# Side-chain swaps in a minibinder against a phage tail assembly protein

The target is a phage tail assembly protein from Endozoicomonas, possibly a single domain of it.

Target sequence: MSEAETYPTYQAISIQLEAPRELDNKPLSELTMRPPTTSDVVIAQSQAQNPIHKDVLLYANLTNTTEDFIQSLAFYDFKQLERAFDTFMCRVSEHVDRRALFLPKPSAATASGN

Starting minibinder: SFGRSLEELAGLTEKEQRIELERLLSGVRRFLEYAPYLSAGIRENIRRSYREELEANRQASEKFDSEENRRLIEEIERLLNQ

Co-folded model of the target and the binder:
Amino acid sequence: MSEAETYPTYQAISIQLEAPRELDNKPLSELTMRPPTTSDVVIAQSQAQNPIHKDVLLYANLTNTTEDFIQSLAFYDFKQLERAFDTFMCRVSEHVDRRALFLPKPSAATASGN
Amino acid sequence: SFGRSLEELAGLTEKEQRIELERLLSGVRRFLEYAPYLSAGIRENIRRSYREELEANRQASEKFDSEENRRLIEEIERLLNQ
């Protein structure tokens, strides 16, 4: 198997919630956002009543949660989902760099992505 | 502030600093899109948080003398002042 055929891909983003919230009566402190498809964006846009509502629906779908859960987040955590989503809005090579910078590292100043 | 502190920004390369500024710009643009649907108090708090984030990024960016980073900072500031 050739090592030269390894290519970067769009990869899911793990989001550590600053203020955990309950989903189905269980606290949830981490979300995972899968890479969005065009269909994800179109569906959210078609169902939304306004721009915030569109993003609530989109992020709920991408993180496999619910509209009510996303609406319950501290706004800082909602902005973390926005920043995660934005890591996909570029070429895949740039996604790798943006993903590596998505969240600050609490202990190591030089800990970057691969 | 929604972003990294000055200490967290200090270790960034010029490209990484530009990525941070692009994220800030995108966030501010989305905030302006949301603003008509937010109360005045919430808008004011969010705008203040973005201004704090911008200032931290401006200070961290000074060492790079980057025309592109300067343009991003100026655009973000312009948007926050409208």

All structures and binding effects described here are computed predictions, not measurements.

## 1. Glu16Val and Tyr34Phe

Swapping Glu16Val and Tyr34Phe into the binder's first helix makes the modelled interaction much weaker than in the starting design, which remains the reference. Originally, Glu16 rests on target Leu101, while Tyr34 lies against target Pro51, Ile52 and Phe78 and hydrogen-bonds to Asp55. The variant cannot be placed reliably. Losing the tyrosine hydroxyl may matter, but the swaps cannot be separated.

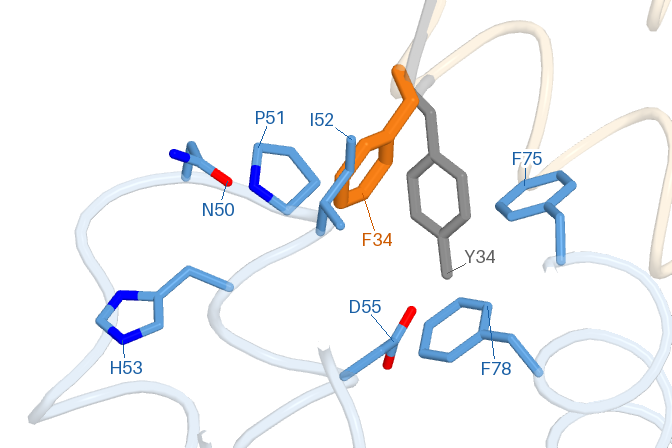
Tyr34Phe overlaid on the reference pose, with the old side chain gray, the new one orange and target residues, including Pro51, Ile52 and Asp55, blue. Throughout, dashed lines are the polar contacts of just the one model drawn; some don't hold up in repeat predictions, and the text doesn't count them.

## 2. Glu22Gln and Tyr34Arg

With Glu22Gln and Tyr34Arg, both in helix 1, the modelled interaction gets stronger, and this variant becomes the reference. Arg34 keeps the packing on target Pro51 and Ile52 and turns the hydrogen bond with Asp55 into a salt bridge, although it approaches the positive Lys54. Gln22 gives up a salt bridge to target Arg98.

Elsewhere, binder Ile19 gains contact with target Asp97, while binder Ser26 and Tyr50 lose hydrogen bonds. The new charge pair plausibly outweighs the losses, though either swap could contribute.

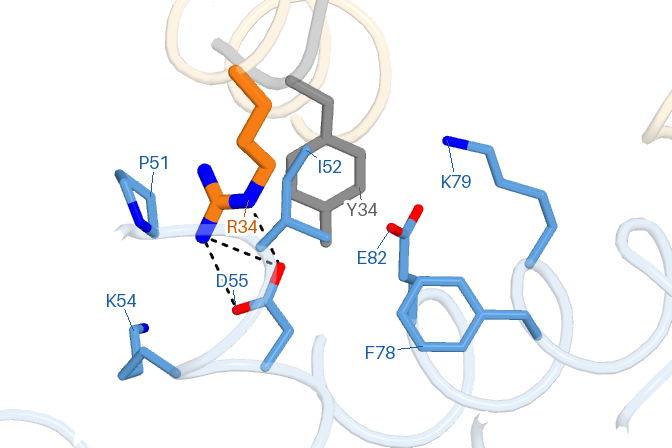
Tyr34Arg beside target Pro51, Ile52, Lys54 and Asp55.

## 3. Lys15Arg and Ile46Phe

Lys15Arg in helix 1 and Ile46Phe in helix 2 greatly weaken the modelled interaction. In the reference, Lys15 pairs with target Asp97 and Ile46 sits against target Phe75. No dependable binding geometry emerges. Although the swaps preserve charge and hydrophobicity, the larger side chains may fit poorly.

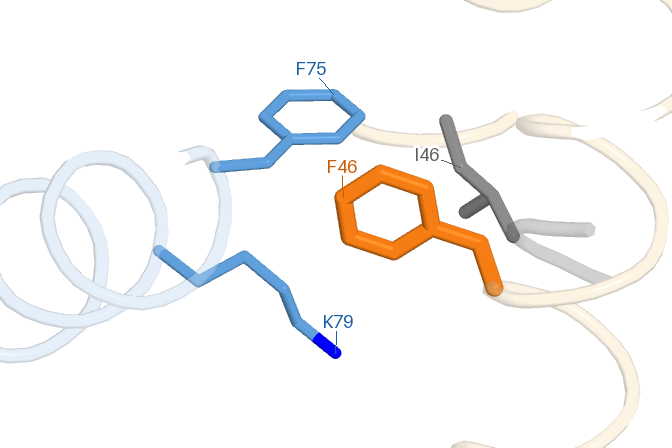
Ile46Phe with target Phe75 and Lys79.

## 4. Arg23Ala and Tyr50Phe

The variant carrying Arg23Ala and Tyr50Phe has a far weaker modelled interaction. Arg23, in helix 1, leans on target Phe102 near the like-charged Arg83, while Tyr50, in helix 2, only grazes target Lys79 and Glu82. The new contacts are uncertain. Alanine would relieve the repulsion but also remove packing, which may be the greater cost.

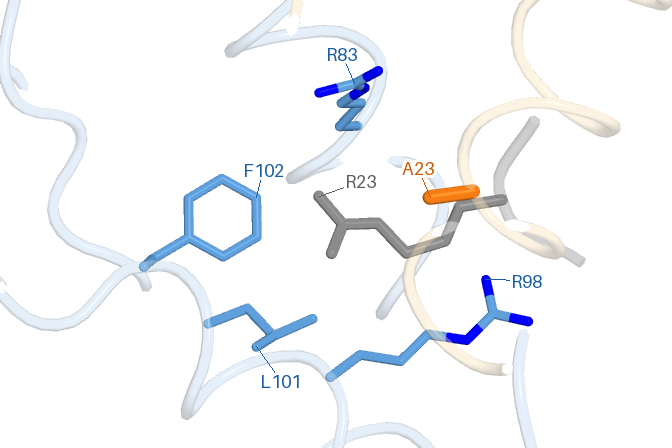
Arg23Ala among target Arg83, Arg98, Leu101 and Phe102.

## 5. Phe2Tyr and Glu8Asp

Phe2Tyr and Glu8Asp, in the binder's N-terminal loop, leave the modelled interaction much weaker. Phe2 normally lies against target Phe75 and Lys79, whereas Glu8 has no lasting partner. An added hydroxyl could be awkward to bury there, but the complex is too uncertain to show this.

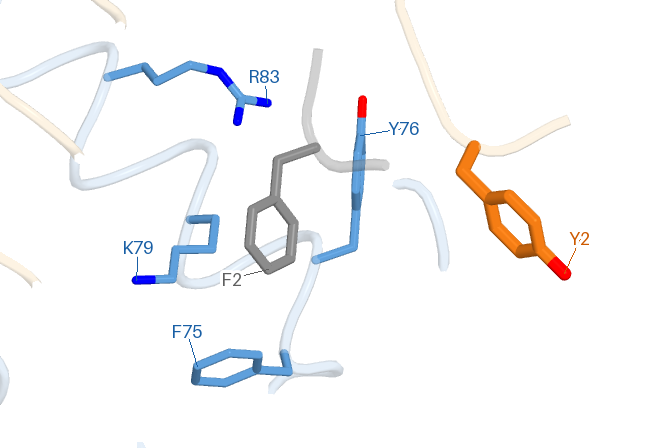
Tyr2 from Phe2Tyr, overlaid on the reference pose near target Phe75, Tyr76 and Lys79.

## 6. Arg34Ser and Ile46Leu

After Arg34Ser and Ile46Leu, the modelled interaction weakens sharply. Ser34 still touches target Ile52 but loses the Pro51 packing and the Asp55 salt bridge. Leu46 retains contact with target Phe75, although binder Phe2 no longer does. Both the short, neutral serine and disturbed packing around Phe75 are plausible causes.

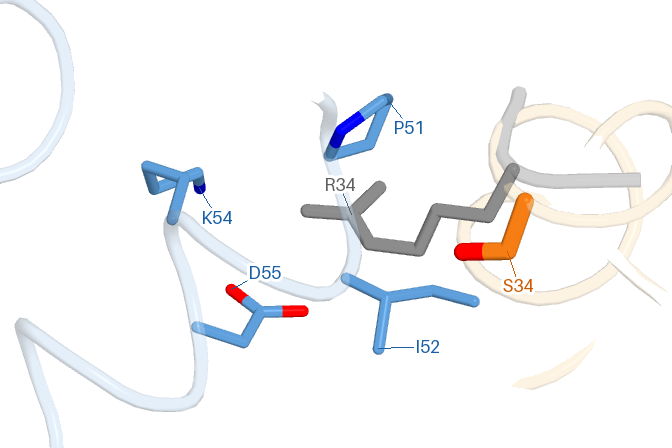
Arg34Ser with target Pro51, Ile52, Lys54 and Asp55.

## 7. Glu16Lys and Ser26Arg

Introducing Glu16Lys and Ser26Arg into helix 1 gives a much weaker modelled interaction. In the reference, Glu16 contacts target Leu101 and Ser26 just brushes target Asp86. The variant finds no convincing placement. Its added positive charge may be unwelcome near target Arg98, or arginine may be too bulky at position 26.

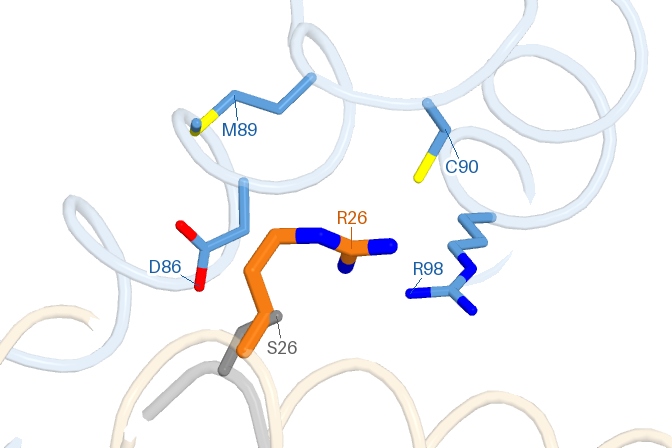
Ser26Arg near target Asp86, Met89, Cys90 and Arg98.

## 8. Arg30Ser and Tyr37Leu

Arg30Ser and Tyr37Leu, both in helix 1, weaken the modelled interaction, and the binder sits differently. Arg30 forms salt bridges with target Glu82 and Asp86, whereas Ser30 touches and hydrogen-bonds to target Arg83. Tyr37 covers target Asn50 and Pro51, whereas Leu37 merely skims target Pro106. The original pair probably helps set the helix's orientation.

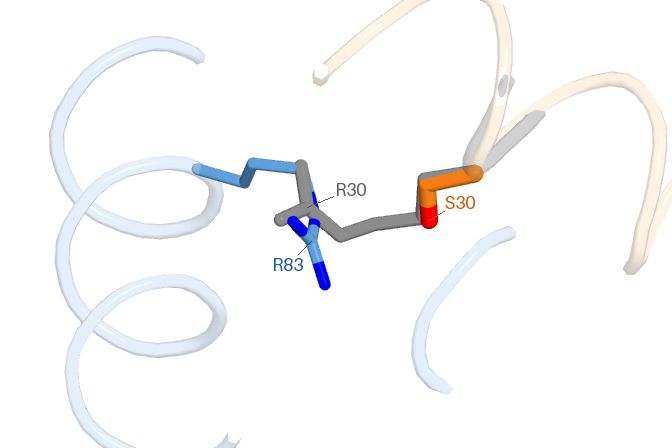
Arg30Ser beside target Arg83, with the reference binder overlaid on the new pose.

## 9. Ser26His and Tyr37His

With Ser26His and Tyr37His, the modelled interaction becomes far weaker, and the binder's position is unresolved. A smaller, more polar ring may not reproduce the packing of Tyr37 on target Asn50 and Pro51. Histidine could also crowd the space that Ser26 occupies near target Asp86.

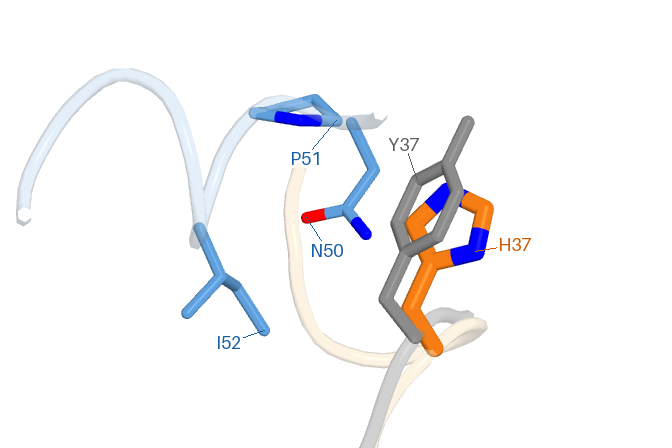
Tyr37His overlaid on the reference pose at target Asn50, Pro51 and Ile52.

## 10. Phe2Met and Ser26Pro

Combining Phe2Met with Ser26Pro weakens the modelled interaction greatly, leaving no trustworthy arrangement. Methionine removes the ring that meets target Phe75 and Lys79. Ser26 contributes little direct contact, but proline lacks a backbone amide hydrogen and may distort helix 1.

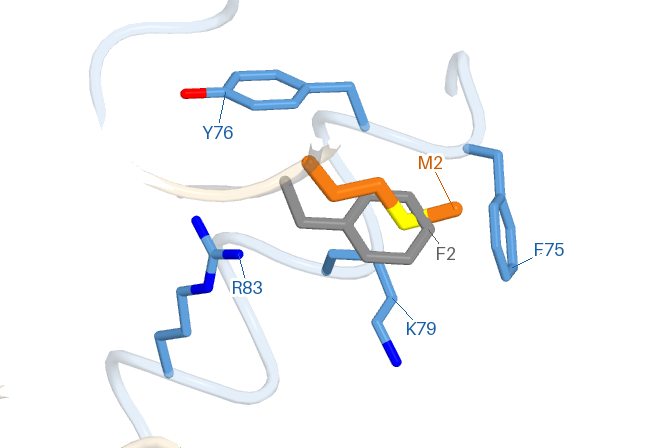
Phe2Met with target Phe75, Tyr76, Lys79 and Arg83.

## 11. Arg4Tyr and Arg34Tyr

Arg4Tyr in the N-terminal loop and the reversion Arg34Tyr make the modelled interaction much weaker. Like arginine, Tyr4 lies against target Leu101 and hydrogen-bonds to its backbone. Tyr34 regains target Phe78 but trades the Asp55 salt bridge for a hydrogen bond. Binder Ser26 and Tyr50 also recover their hydrogen bonds, to target Asp86 and Lys79 respectively. Charge at position 34 may matter more than these bonds, though the contacts do not fully explain so large a drop.

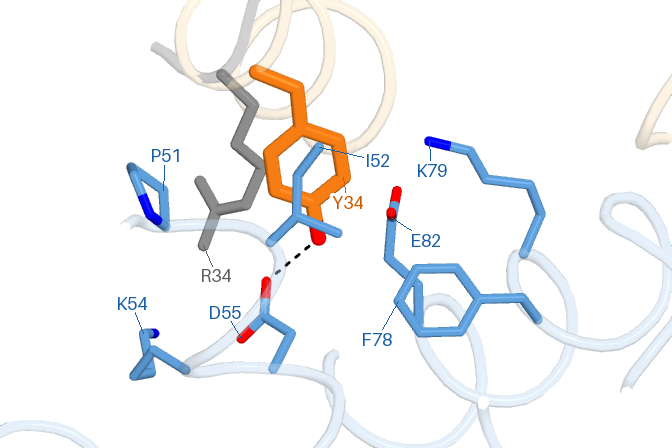
Arg34Tyr among target Pro51, Ile52, Asp55 and Phe78.

## 12. Ser1Pro and Arg34Glu

Ser1Pro and Arg34Glu yield a far weaker modelled interaction, without a well-defined complex. The binder's terminal Ser1 has no stable target contact to lose. Glutamate at position 34 would face target Asp55 with a like charge, so repulsion in place of a salt bridge is the likelier explanation.

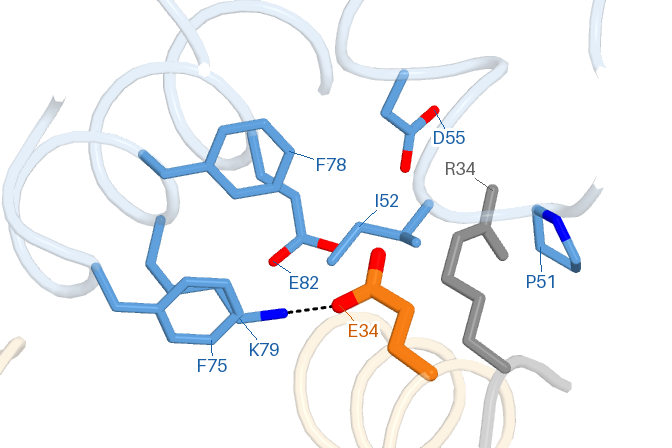
Arg34Glu near target Ile52, Asp55, Lys79 and Glu82.

## 13. Arg30His and Leu38Gly

When Arg30His accompanies Leu38Gly, the modelled interaction gets much weaker, and the new contacts cannot be assigned. Histidine, shorter and mostly neutral, is unlikely to keep the salt bridges to target Glu82 and Asp86. Glycine removes the side chain touching target Ile52 and may loosen the loop after helix 1.

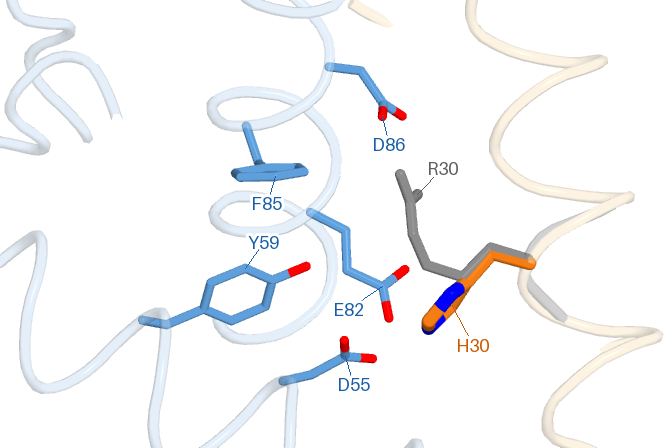
Arg30His overlaid on the reference pose near target Tyr59, Glu82 and Asp86.

## 14. Arg23Phe and Glu62Arg

Arg23Phe and Glu62Arg strengthen the modelled interaction, and both carry into the new reference. Where Arg23 touches target Phe102 and brings positive charge close to Arg83, Phe23 nestles against target Arg83, Asp86, Thr87 and Arg98. Position 62, in helix 2, has no persistent target contact before or after.

Binder Gln22 also gains a hydrogen bond to target Arg98, and binder Glu33 meets target Pro51. Binder Arg34 shifts away from target Pro51 and Lys54 toward Lys79. Replacing repulsion with aromatic packing probably explains the gain, although Arg23Phe is not tested alone.

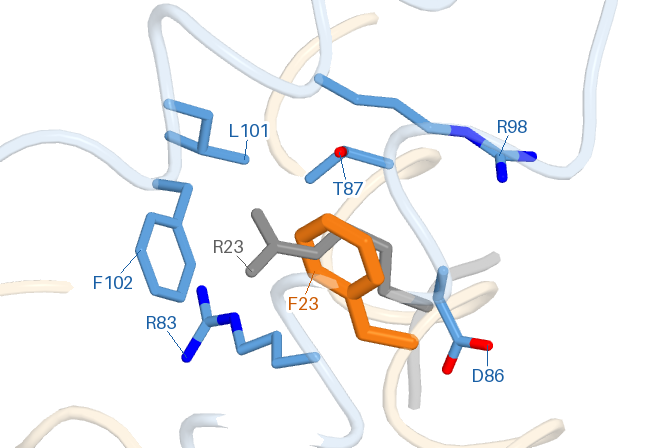
Arg23Phe among target Arg83, Asp86, Thr87 and Arg98.

## 15. Glu20Tyr and Tyr50Lys

The pair Glu20Tyr and Tyr50Lys produces a weaker modelled interaction. In helix 1, Tyr20 keeps glutamate's contact with target Leu101 but forfeits its salt bridge to Arg83. Lys50 loses the hydrogen bond that Tyr50 makes to target Lys79 in this reference. Binder Phe2 moves from target Phe75 to Tyr76, and binder Arg4 releases the target backbone. New packing between binder Ile19 and target Glu94 apparently does not compensate.

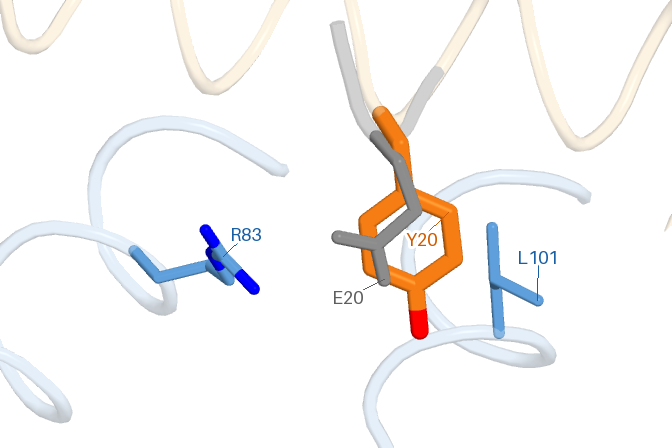
Glu20Tyr with target Arg83 and Leu101.

## 16. Leu12Ile and Asn69Leu

With Leu12Ile and Asn69Leu, the modelled interaction grows stronger, making this variant the reference. Position 12, in the loop before helix 1, exchanges a glancing contact with target Leu101 for one with Lys105. Position 69, in helix 3, does not consistently touch the target in either form. The contacts do not explain the improvement.

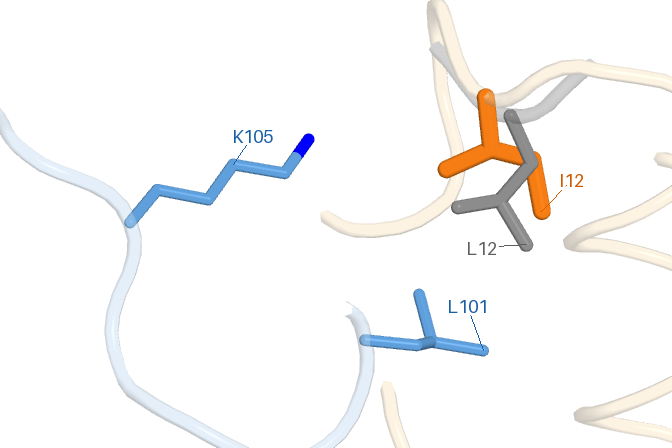
Leu12Ile near target Leu101 and Lys105.

## 17. Arg30His and Arg34Lys

Arg30His and Arg34Lys leave the modelled interaction essentially unchanged, so the reference stays. His30 lies against target Glu82 and Asp86, replacing the salt bridge to Asp86 with a hydrogen bond. Lys34 preserves the salt bridges that Arg34 now makes to target Asp55 and Glu82, and binder Leu38 regains target Ile52. Since histidine is tolerated here, the loss in variant 13 may reflect Leu38Gly or the different surrounding sequence.

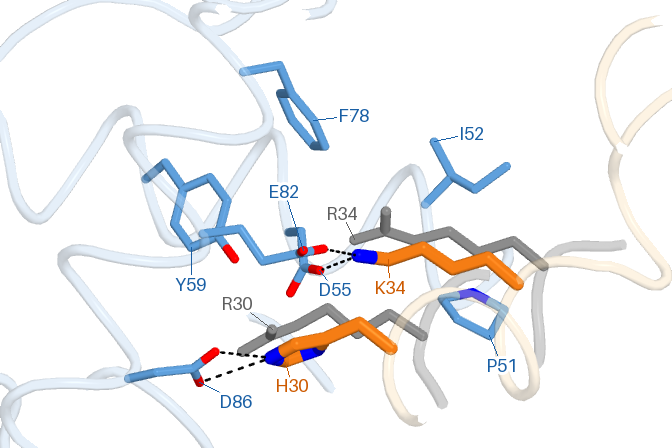
Arg34Lys and Arg30His with target Ile52, Asp55, Glu82 and Asp86.

## 18. Arg4Leu and Glu16Gln

Following Arg4Leu and Glu16Gln, the modelled interaction is weaker. Gln16 still rests on target Leu101, but Leu4 disengages, losing arginine's hydrogen bond to the Leu101 backbone. Binder Phe23 also slips off target Thr87. That hydrogen bond may be worth more than relieving the repulsion between binder Arg4 and target Arg83.

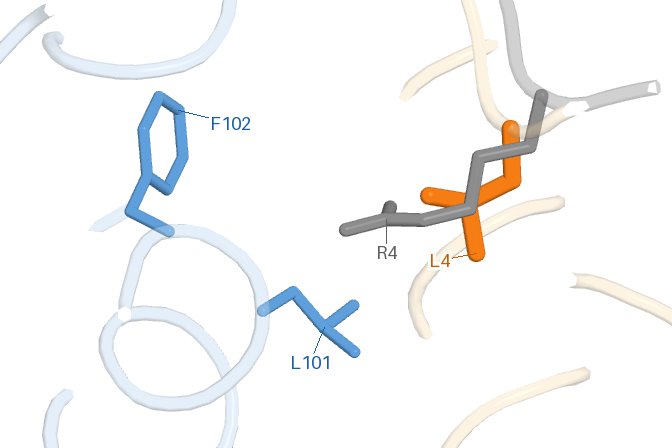
Arg4Leu near target Leu101 and Phe102.

## 19. Arg4Met and Tyr37His

Arg4Met together with Tyr37His makes the modelled interaction far weaker, and no clear binding mode remains. Methionine's side chain cannot donate a hydrogen bond to target Leu101, and histidine may cover target Asn50 and Pro51 less well than tyrosine. Both variants containing Tyr37His fare poorly, though neither isolates it.

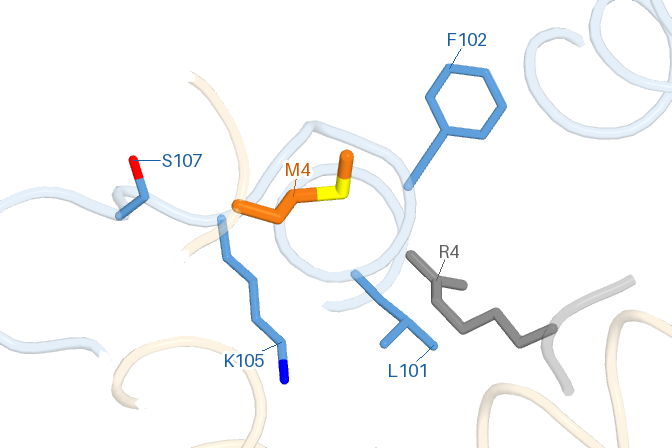
Arg4Met overlaid on the reference pose near target Leu101, Phe102 and Lys105.

## The final design and what the predictions favor

The best design is variant 16, which carries Leu12Ile, Glu22Gln, Arg23Phe, Tyr34Arg, Glu62Arg and Asn69Leu. Its modelled interaction is much stronger than the starting design's, and its interface is predicted with confidence.

Final sequence: SFGRSLEELAGITEKEQRIELQFLLSGVRRFLERAPYLSAGIRENIRRSYREELEANRQASRKFDSEELRRLIEEIERLLNQ

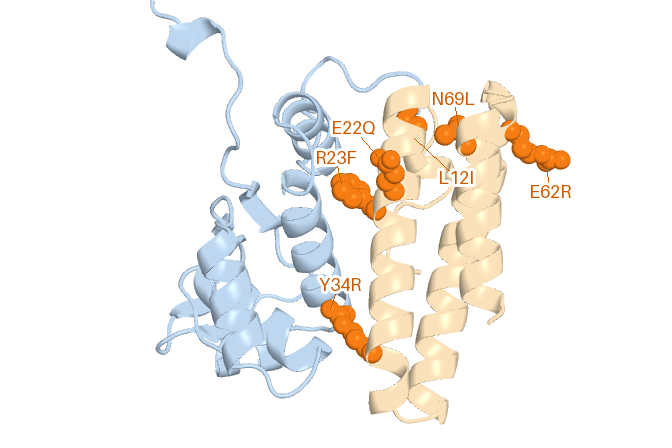
The final complex, with the target pale blue, the binder pale orange and side chains that differ from the start as orange spheres.

Because all swaps come in pairs, preferences at single positions are inferences. The predictions favor an interface carried mainly by binder helix 1, with a long, positive side chain, arginine or lysine, at position 34 facing target Asp55 and Glu82. Position 30 suits arginine, or in one setting histidine, reaching target Asp86. At position 23 they favor an uncharged aromatic ring between target Arg83 and Arg98.

Around this core, they favor keeping binder Phe2 and Ile46 against target Phe75, and binder Tyr37 against target Asn50 and Pro51. Polar links also appear useful, from binder Arg4, Glu20 and Tyr50 to the target's Leu101 backbone, Arg83 and Lys79 respectively. The predictions disfavor variants with a neutral or acidic residue at position 34, very small residues at 23, 30 or 38, bulky residues or proline at 26, or replacements for the aromatic rings at 2 and 37.